# Design review: a minibinder against a putative Hahella exonuclease

Target, a putative exonuclease from Hahella (possibly one domain of it): MNIGLELFKEWLTSSRVVVLDTETTGLDDQAEVIEISVMDMRGNVLFDQLVRPLNPVPPEAAEIHGVTNEKLANKPNFPDVYISLWRAIGGRTVVAYNADFDRRLLKQTCAAYRLPMIEANWQCAMNAYARYRKEPDAKRGGYRRQSLAKAAAQMGIEVYGAHRAVADCFTTVEVIRAVAALSEPAHHNTNL

Starting binder, 64 residues: MNEKVKKFLEKAEKELSKIDDYDEFADKEDELEEKYLEEFGEEGYEEFSKKYHFLKLKAHRKNK

Folding the sequences together gives this model.
Amino acid sequence: MNIGLELFKEWLTSSRVVVLDTETTGLDDQAEVIEISVMDMRGNVLFDQLVRPLNPVPPEAAEIHGVTNEKLANKPNFPDVYISLWRAIGGRTVVAYNADFDRRLLKQTCAAYRLPMIEANWQCAMNAYARYRKEPDAKRGGYRRQSLAKAAAQMGIEVYGAHRAVADCFTTVEVIRAVAALSEPAHHNTNL
Amino acid sequence: MNEKVKKFLEKAEKELSKIDDYDEFADKEDELEEKYLEEFGEEGYEEFSKKYHFLKLKAHRKNK
Repeated sequence: MNIGLELFKEWLTSSRVVVLDTETTGLDDQAEVIEISVMDMRGNVLFDQLVRPLNPVPPEAAEIHGVTNEKLANKPNFPDVYISLWRAIGGRTVVAYNADFDRRLLKQTCAAYRLPMIEANWQCAMNAYARYRKEPDAKRGGYRRQSLAKAAAQMGIEVYGAHRAVADCFTTVEVIRAVAALSEPAHHNTNL
Repeated sequence: MNEKVKKFLEKAEKELSKIDDYDEFADKEDELEEKYLEEFGEEGYEEFSKKYHFLKLKAHRKNK
């Protein structure tokens, strides 16, 4: 049995599963979410917002992801979009690629405004993809994890984007679709 | 900027750019930060830490 494959098949066929991705001001406990995208498994965008943070985006972060303070100046702040985000993800299964990161950043962004974290069933596509591939990690045990870009390349998916959260949501959905479409483990040694 | 910090960061960026394995990358990030502290202690650490943070953010987006 391939547990990663079974998870991808389950997610792909459920109307209660969404994919989430974020862009942030950084990686530490002071970082804030500045872009959130949510997509269903059919490819419909349910939520896609730039969010004005409490603290200005550092210039170095803006150079990396292209989300400048100028672009954010007229955008809603996190409280302004909180209810809409809740409607998109609350009580659902939320899949993210490397989900512990997005979950943590969303939680600390909520806490910065004294808002409760939105309850959801978080699932990690990175971990599921590692379990699909079954490449052992002799050093740490379990299976080696792959970046989203590497997973897309391994599945023959072209990645397009200008570092937007919605593009990464789409890529995650495409990886799930591609794996689920295979249904069977690859076999070695065809005369190709 | 402190020349020691600049040279260390340039070397660190080159080493990190060669890694495309998620877990190996995370290990190298920790290793390089430990090496900085072993070599320089707290000399220039505030400047190093700030710039290294963004190097990690860039890499996180690439390797996410």

The binder's third helix lay across a largely nonpolar patch formed by target Gly26, Leu27, Pro58, Ala61 and Ile64, and its C-terminal end reached the target's acidic Asp21, Glu23 and Asp102. Acidic residues in and just before the binder's second helix faced a basic stretch running from target Lys139 to Lys150.

All structures and outcomes here were predicted computationally, and binding was never measured. Each trial made two changes to the parent, meaning the best binder so far.

## 1. D27E and N63F

D27E with N63F was computed to be strongly favorable. Binder Asn63 had only grazed the target, whereas Phe63 rested against target Gln146 and Ser147. Binder Glu27 kept the salt bridge to target Arg140 but not Lys139, and binder Asp20 gained a backbone hydrogen bond to target Ser147. The added packing may have helped, though neither change was isolated. Both were carried forward.

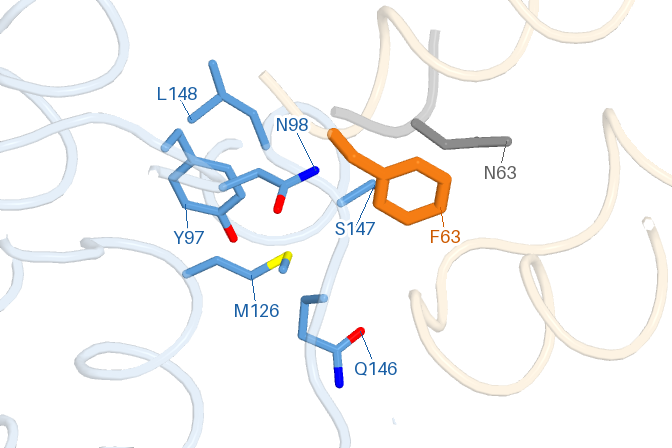
N63F near target Met126, Gln146 and Ser147, with the old side chain gray, the new one orange and target residues blue. Dashes in these pictures mark polar contacts in a single prediction; the text goes by what most predictions agree on, which may be fewer bonds.

## 2. D23S and K62E

The prediction for D23S with K62E was unfavorable. Binder Ser23 escaped the like charge of target Asp137, but reduced a salt bridge with target Arg145 to a hydrogen bond. Binder Glu62 kept the backbone bond to target Leu148 while losing lysine's packing against Ser147. Either loss could have mattered.

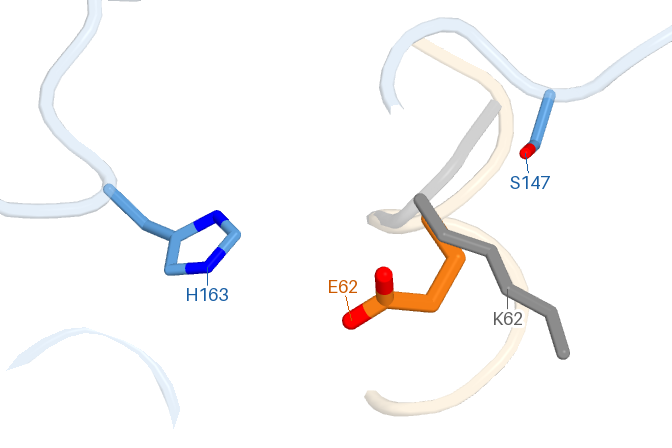
K62E beside target Ser147 and His163.

## 3. E24Y and F54N

Together, E24Y and F54N were computed to be strongly unfavorable. Tyrosine at binder position 24 gave up a salt bridge to target Arg144. Binder Phe54 had covered target Pro58, Glu60 and Ala61, but asparagine reached only Glu60, probably being too small and polar for this surface.

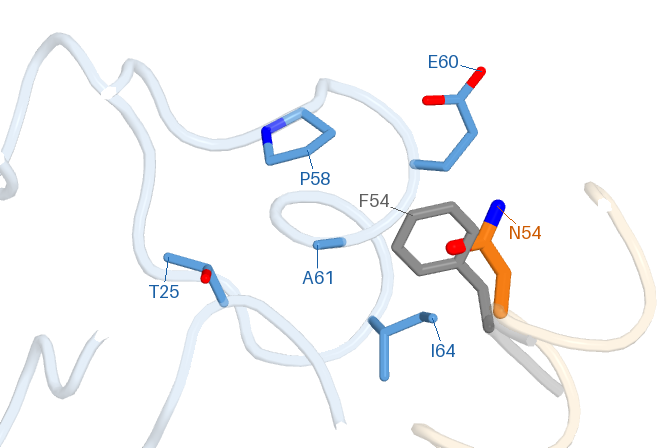
F54N with target Pro58, Glu60 and Ala61.

## 4. E27Q and K64E

E27Q with K64E came out strongly unfavorable in the model. Binder Lys64 had formed a salt bridge with target Asp21 and a hydrogen bond to the Thr22 backbone. Glutamate lost both and brought negative charge near target Asp21 and Glu23, a likely source of repulsion. Binder Gln27 held target Arg140 by a hydrogen bond instead of a salt bridge.

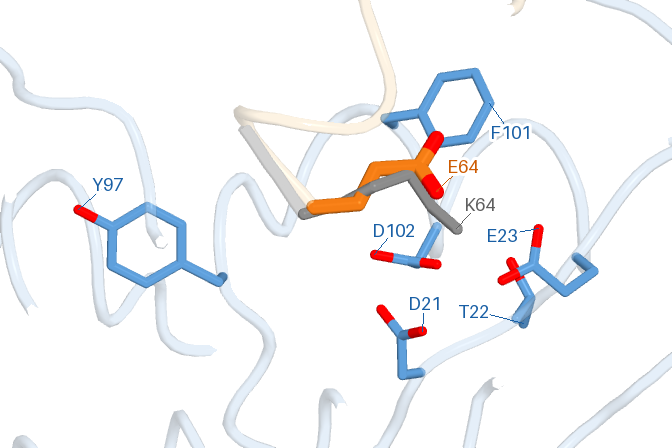
K64E among target Asp21, Thr22, Glu23 and Asp102.

## 5. K58E and K64F

A large unfavorable effect was computed for K58E with K64F. Binder Glu58 still touched target Ile64. Binder Phe64 lay against target Asn98 and Phe101 but lost lysine's bonds to target Asp21 and Thr22, suggesting that packing could not replace positive charge in this acidic pocket.

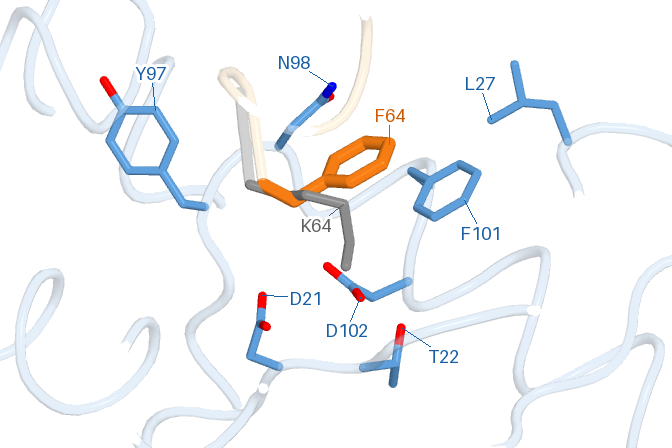
K64F near target Asp21, Asn98 and Phe101.

## 6. D20Y and D21K

D20Y and D21K were predicted to be strongly unfavorable as a pair. In the parent, binder Asp20 hydrogen-bonded to target Ser147, and binder Asp21 paired with target Arg144. The variant could not be placed reliably, so its contacts offered no explanation. Removing two acids and adding a lysine beside a basic loop was a plausible cause.

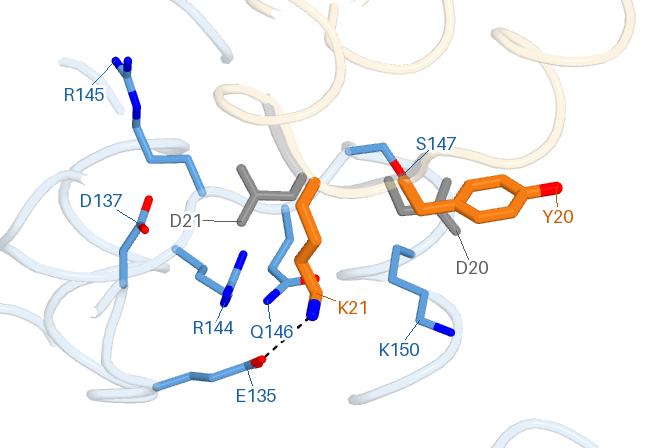
D20Y and D21K with target Arg144, Ser147 and Lys150.

## 7. R61N and F63L

The model rated R61N with F63L strongly unfavorable. Binder Asn61 lost arginine's salt bridge to target Glu23 and its contact with His65. Binder Leu63 made a backbone hydrogen bond to target Leu148 but no longer lay against Gln146 and Ser147 as the ring had. The two effects could not be separated.

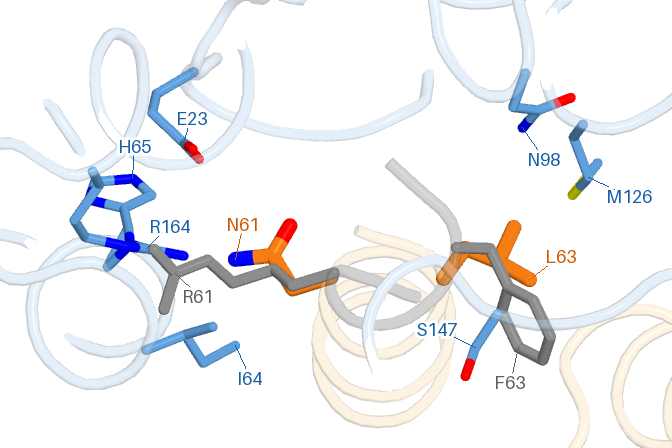
R61N and F63L with target Glu23, His65 and Ser147.

## 8. F54L and L57I

F54L with L57I was computed to be highly unfavorable. Both binder positions stayed hydrophobic but covered less of the target: Leu54 lost target Pro58, and Ile57 lost target Ala61 and Ile64. Binder His60 also left target Phe101. Reach and shape apparently mattered here as well as hydrophobicity.

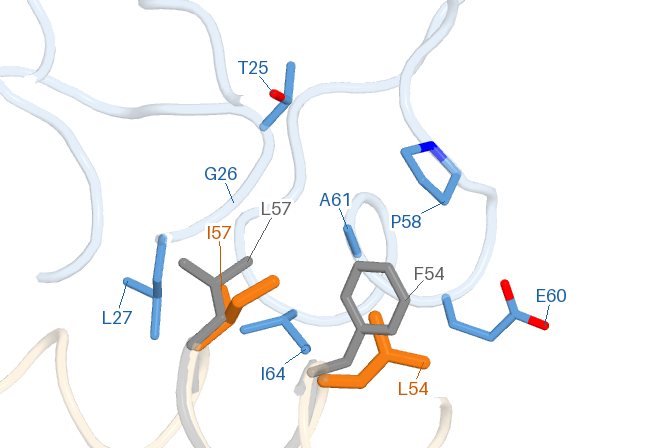
F54L and L57I against target Leu27, Pro58, Ala61 and Ile64.

## 9. L57F and H60F

The computed effect of L57F with H60F was favorable. Binder Phe57 kept target Gly26, Leu27 and Ala61, released Ile64, and added Thr25 and His65. Binder Phe60 met target Leu27 and Phe101, as histidine had, but with a less polar ring. Wider coverage, a better nonpolar match or both may have contributed. This design became the parent.

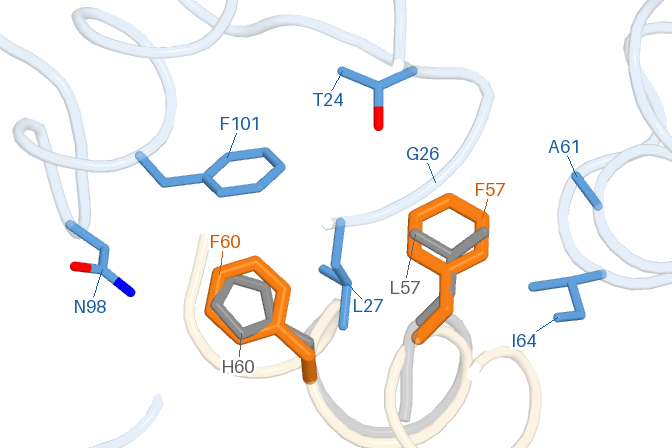
L57F and H60F with target Gly26, Leu27, Ala61 and Phe101.

## 10. F54N and K58I

F54N with K58I was predicted to be unfavorable. Binder Ile58 touched target Ile64 as lysine had, while binder Asn54 lost target Ala61 and only brushed Pro58 and Glu60. Alongside trial 3, this suggested a need for the ring at 54, although F54N was never tested alone.

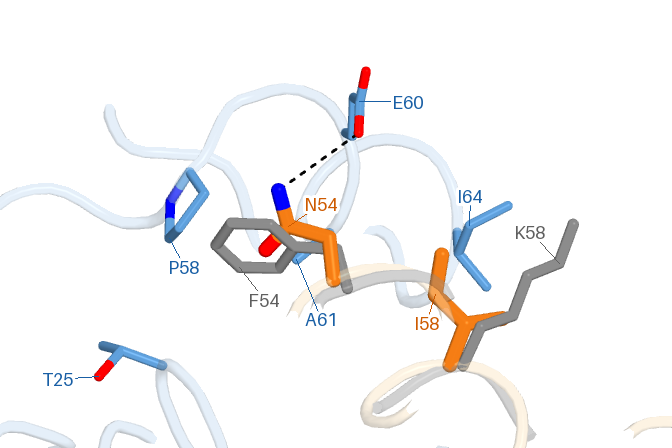
F54N and K58I near target Pro58, Glu60 and Ile64.

## 11. E27Q and F63W

An unfavorable result was computed for E27Q with F63W. Binder Glu27 bridged target Lys139 and Arg140 in this parent, and glutamine kept only a hydrogen bond to Arg140. Binder Trp63 added contacts with target Asn98, Met126 and Gln146, but binder Asp20 lost its backbone bond to target Ser147, and binder Asp21 its salt bridge to target Arg144. The polar losses may have outweighed the extra packing.

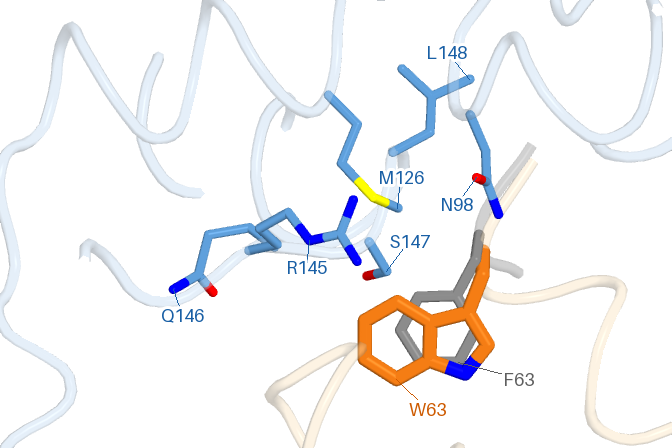
F63W beside target Asn98, Met126, Gln146 and Ser147.

## 12. D21G and R61Q

D21G with R61Q was computed to be about neutral, and the parent was kept. Binder Gly21 lost the salt bridge to target Arg144, and binder Gln61 the one to target Glu23, so neither bridge appeared essential. Relief of repulsion from target Asp137, and a new bridge between binder Asp20 and target Lys150, may have compensated.

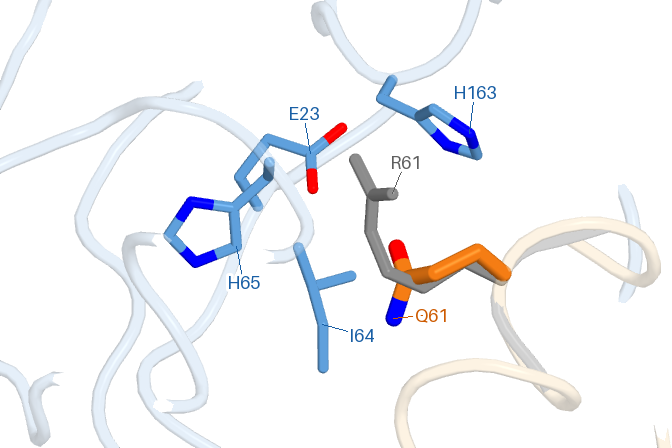
R61Q with target Glu23, Ile64, His65 and His163.

## 13. D21S and F57K

In the model, D21S with F57K was unfavorable. Binder Ser21, like glycine before it, scarcely reached target Arg144. Binder Lys57 hydrogen-bonded to target Thr24 and kept much of the ring's packing, though not with His65. Placing a charge on this largely nonpolar patch may have been the cost.

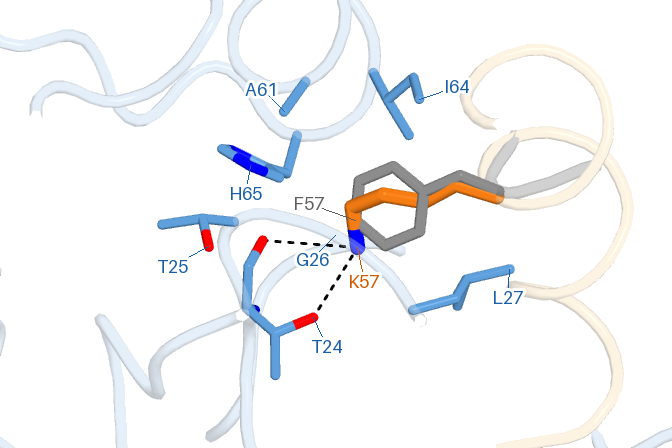
F57K near target Thr24, Leu27, Ala61 and His65.

## 14. E27S and F63I

E27S and F63I together were computed to be strongly unfavorable. Binder Ser27 lost the salt bridges to target Lys139 and Arg140, and binder Ile63 made only glancing contact with target Ser147. As in trials 7 and 11, replacing Phe63 coincided with loss of binder Asp20's backbone bond to that serine.

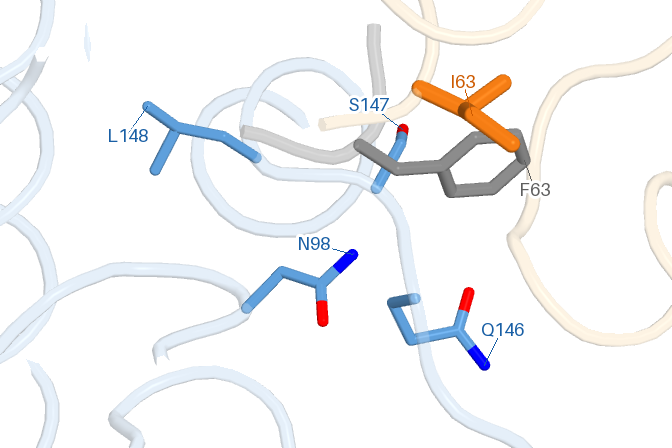
F63I with target Gln146, Ser147 and Leu148.

## 15. H53Y and F57Y

The prediction for H53Y with F57Y was essentially neutral, so neither was carried forward. Binder Tyr53 added hydrogen bonds to the backbone of target Leu27 and Asp28, and binder Tyr57 bonded to target Thr24. These bonds may only have repaid the cost of taking the hydroxyls out of water.

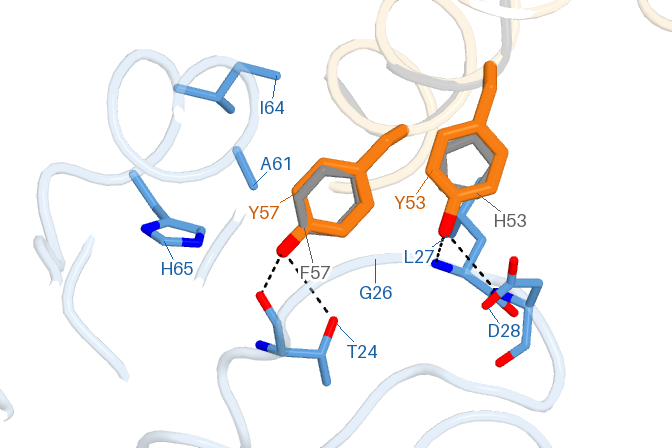
H53Y and F57Y with target Thr24, Leu27 and Asp28.

## 16. E27D and F57I

E27D with F57I was computed to be unfavorable. The shorter binder Asp27 reached target Arg140 but not Lys139, although it had reached both in the starting design. Binder Ile57 gained target Ile64 while losing Thr25, Ala61 and His65. As in trial 8, isoleucine probably covered too little of the patch.

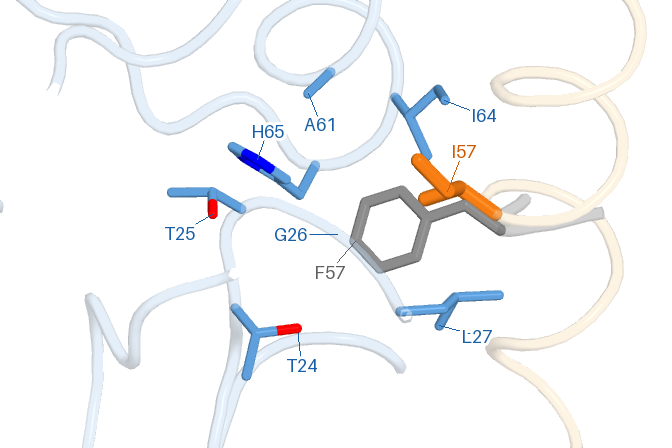
F57I against target Thr25, Leu27, Ala61 and Ile64.

## The final design

The best design came from trial 9. It carried D27E, L57F, H60F and N63F, and was computed to be far more favorable than the start, with a confidently predicted interface.

Final binder: MNEKVKKFLEKAEKELSKIDDYDEFAEKEDELEEKYLEEFGEEGYEEFSKKYHFLKFKAFRKFK

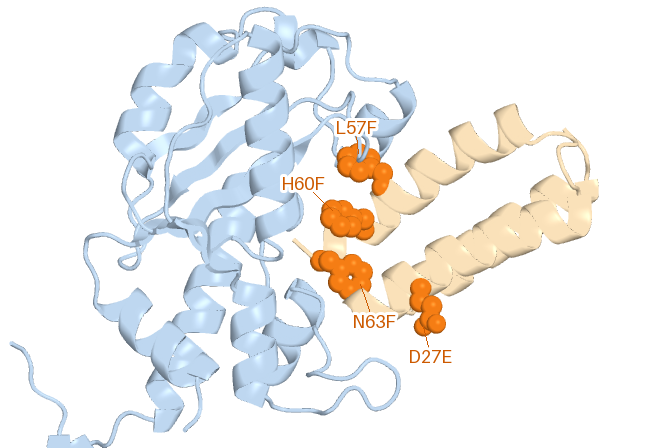
The final complex, with the target pale blue, the binder pale orange and side chains that differ from the start as orange spheres.

## What this target wants from a binder

Because changes came in pairs, each positional preference is an inference. The predictions favored aromatic rings along the binder's third helix: Phe54 over target Pro58 and Ala61, Phe57 over target Gly26, Leu27 and His65, Phe60 against target Leu27 and Phe101, and Phe63 on target Ser147. Tyrosines were tolerated together at 53 and 57.

They also favored complementary polar groups, with binder Lys64 in the pocket of target Asp21 and Asp102, and acids at binder positions 20, 23, 24 and 27 along the target's basic stretch. Binder Asp21 and Arg61 seemed more negotiable, at least when replaced together by glycine and glutamine.

The predictions argued against smaller or aliphatic side chains at binder positions 54, 57 and 63, lysine at 57, losing the positive charge at 64, and stripping the acidic face. Extra contacts or hydrogen bonds were not enough in themselves to improve predicted binding.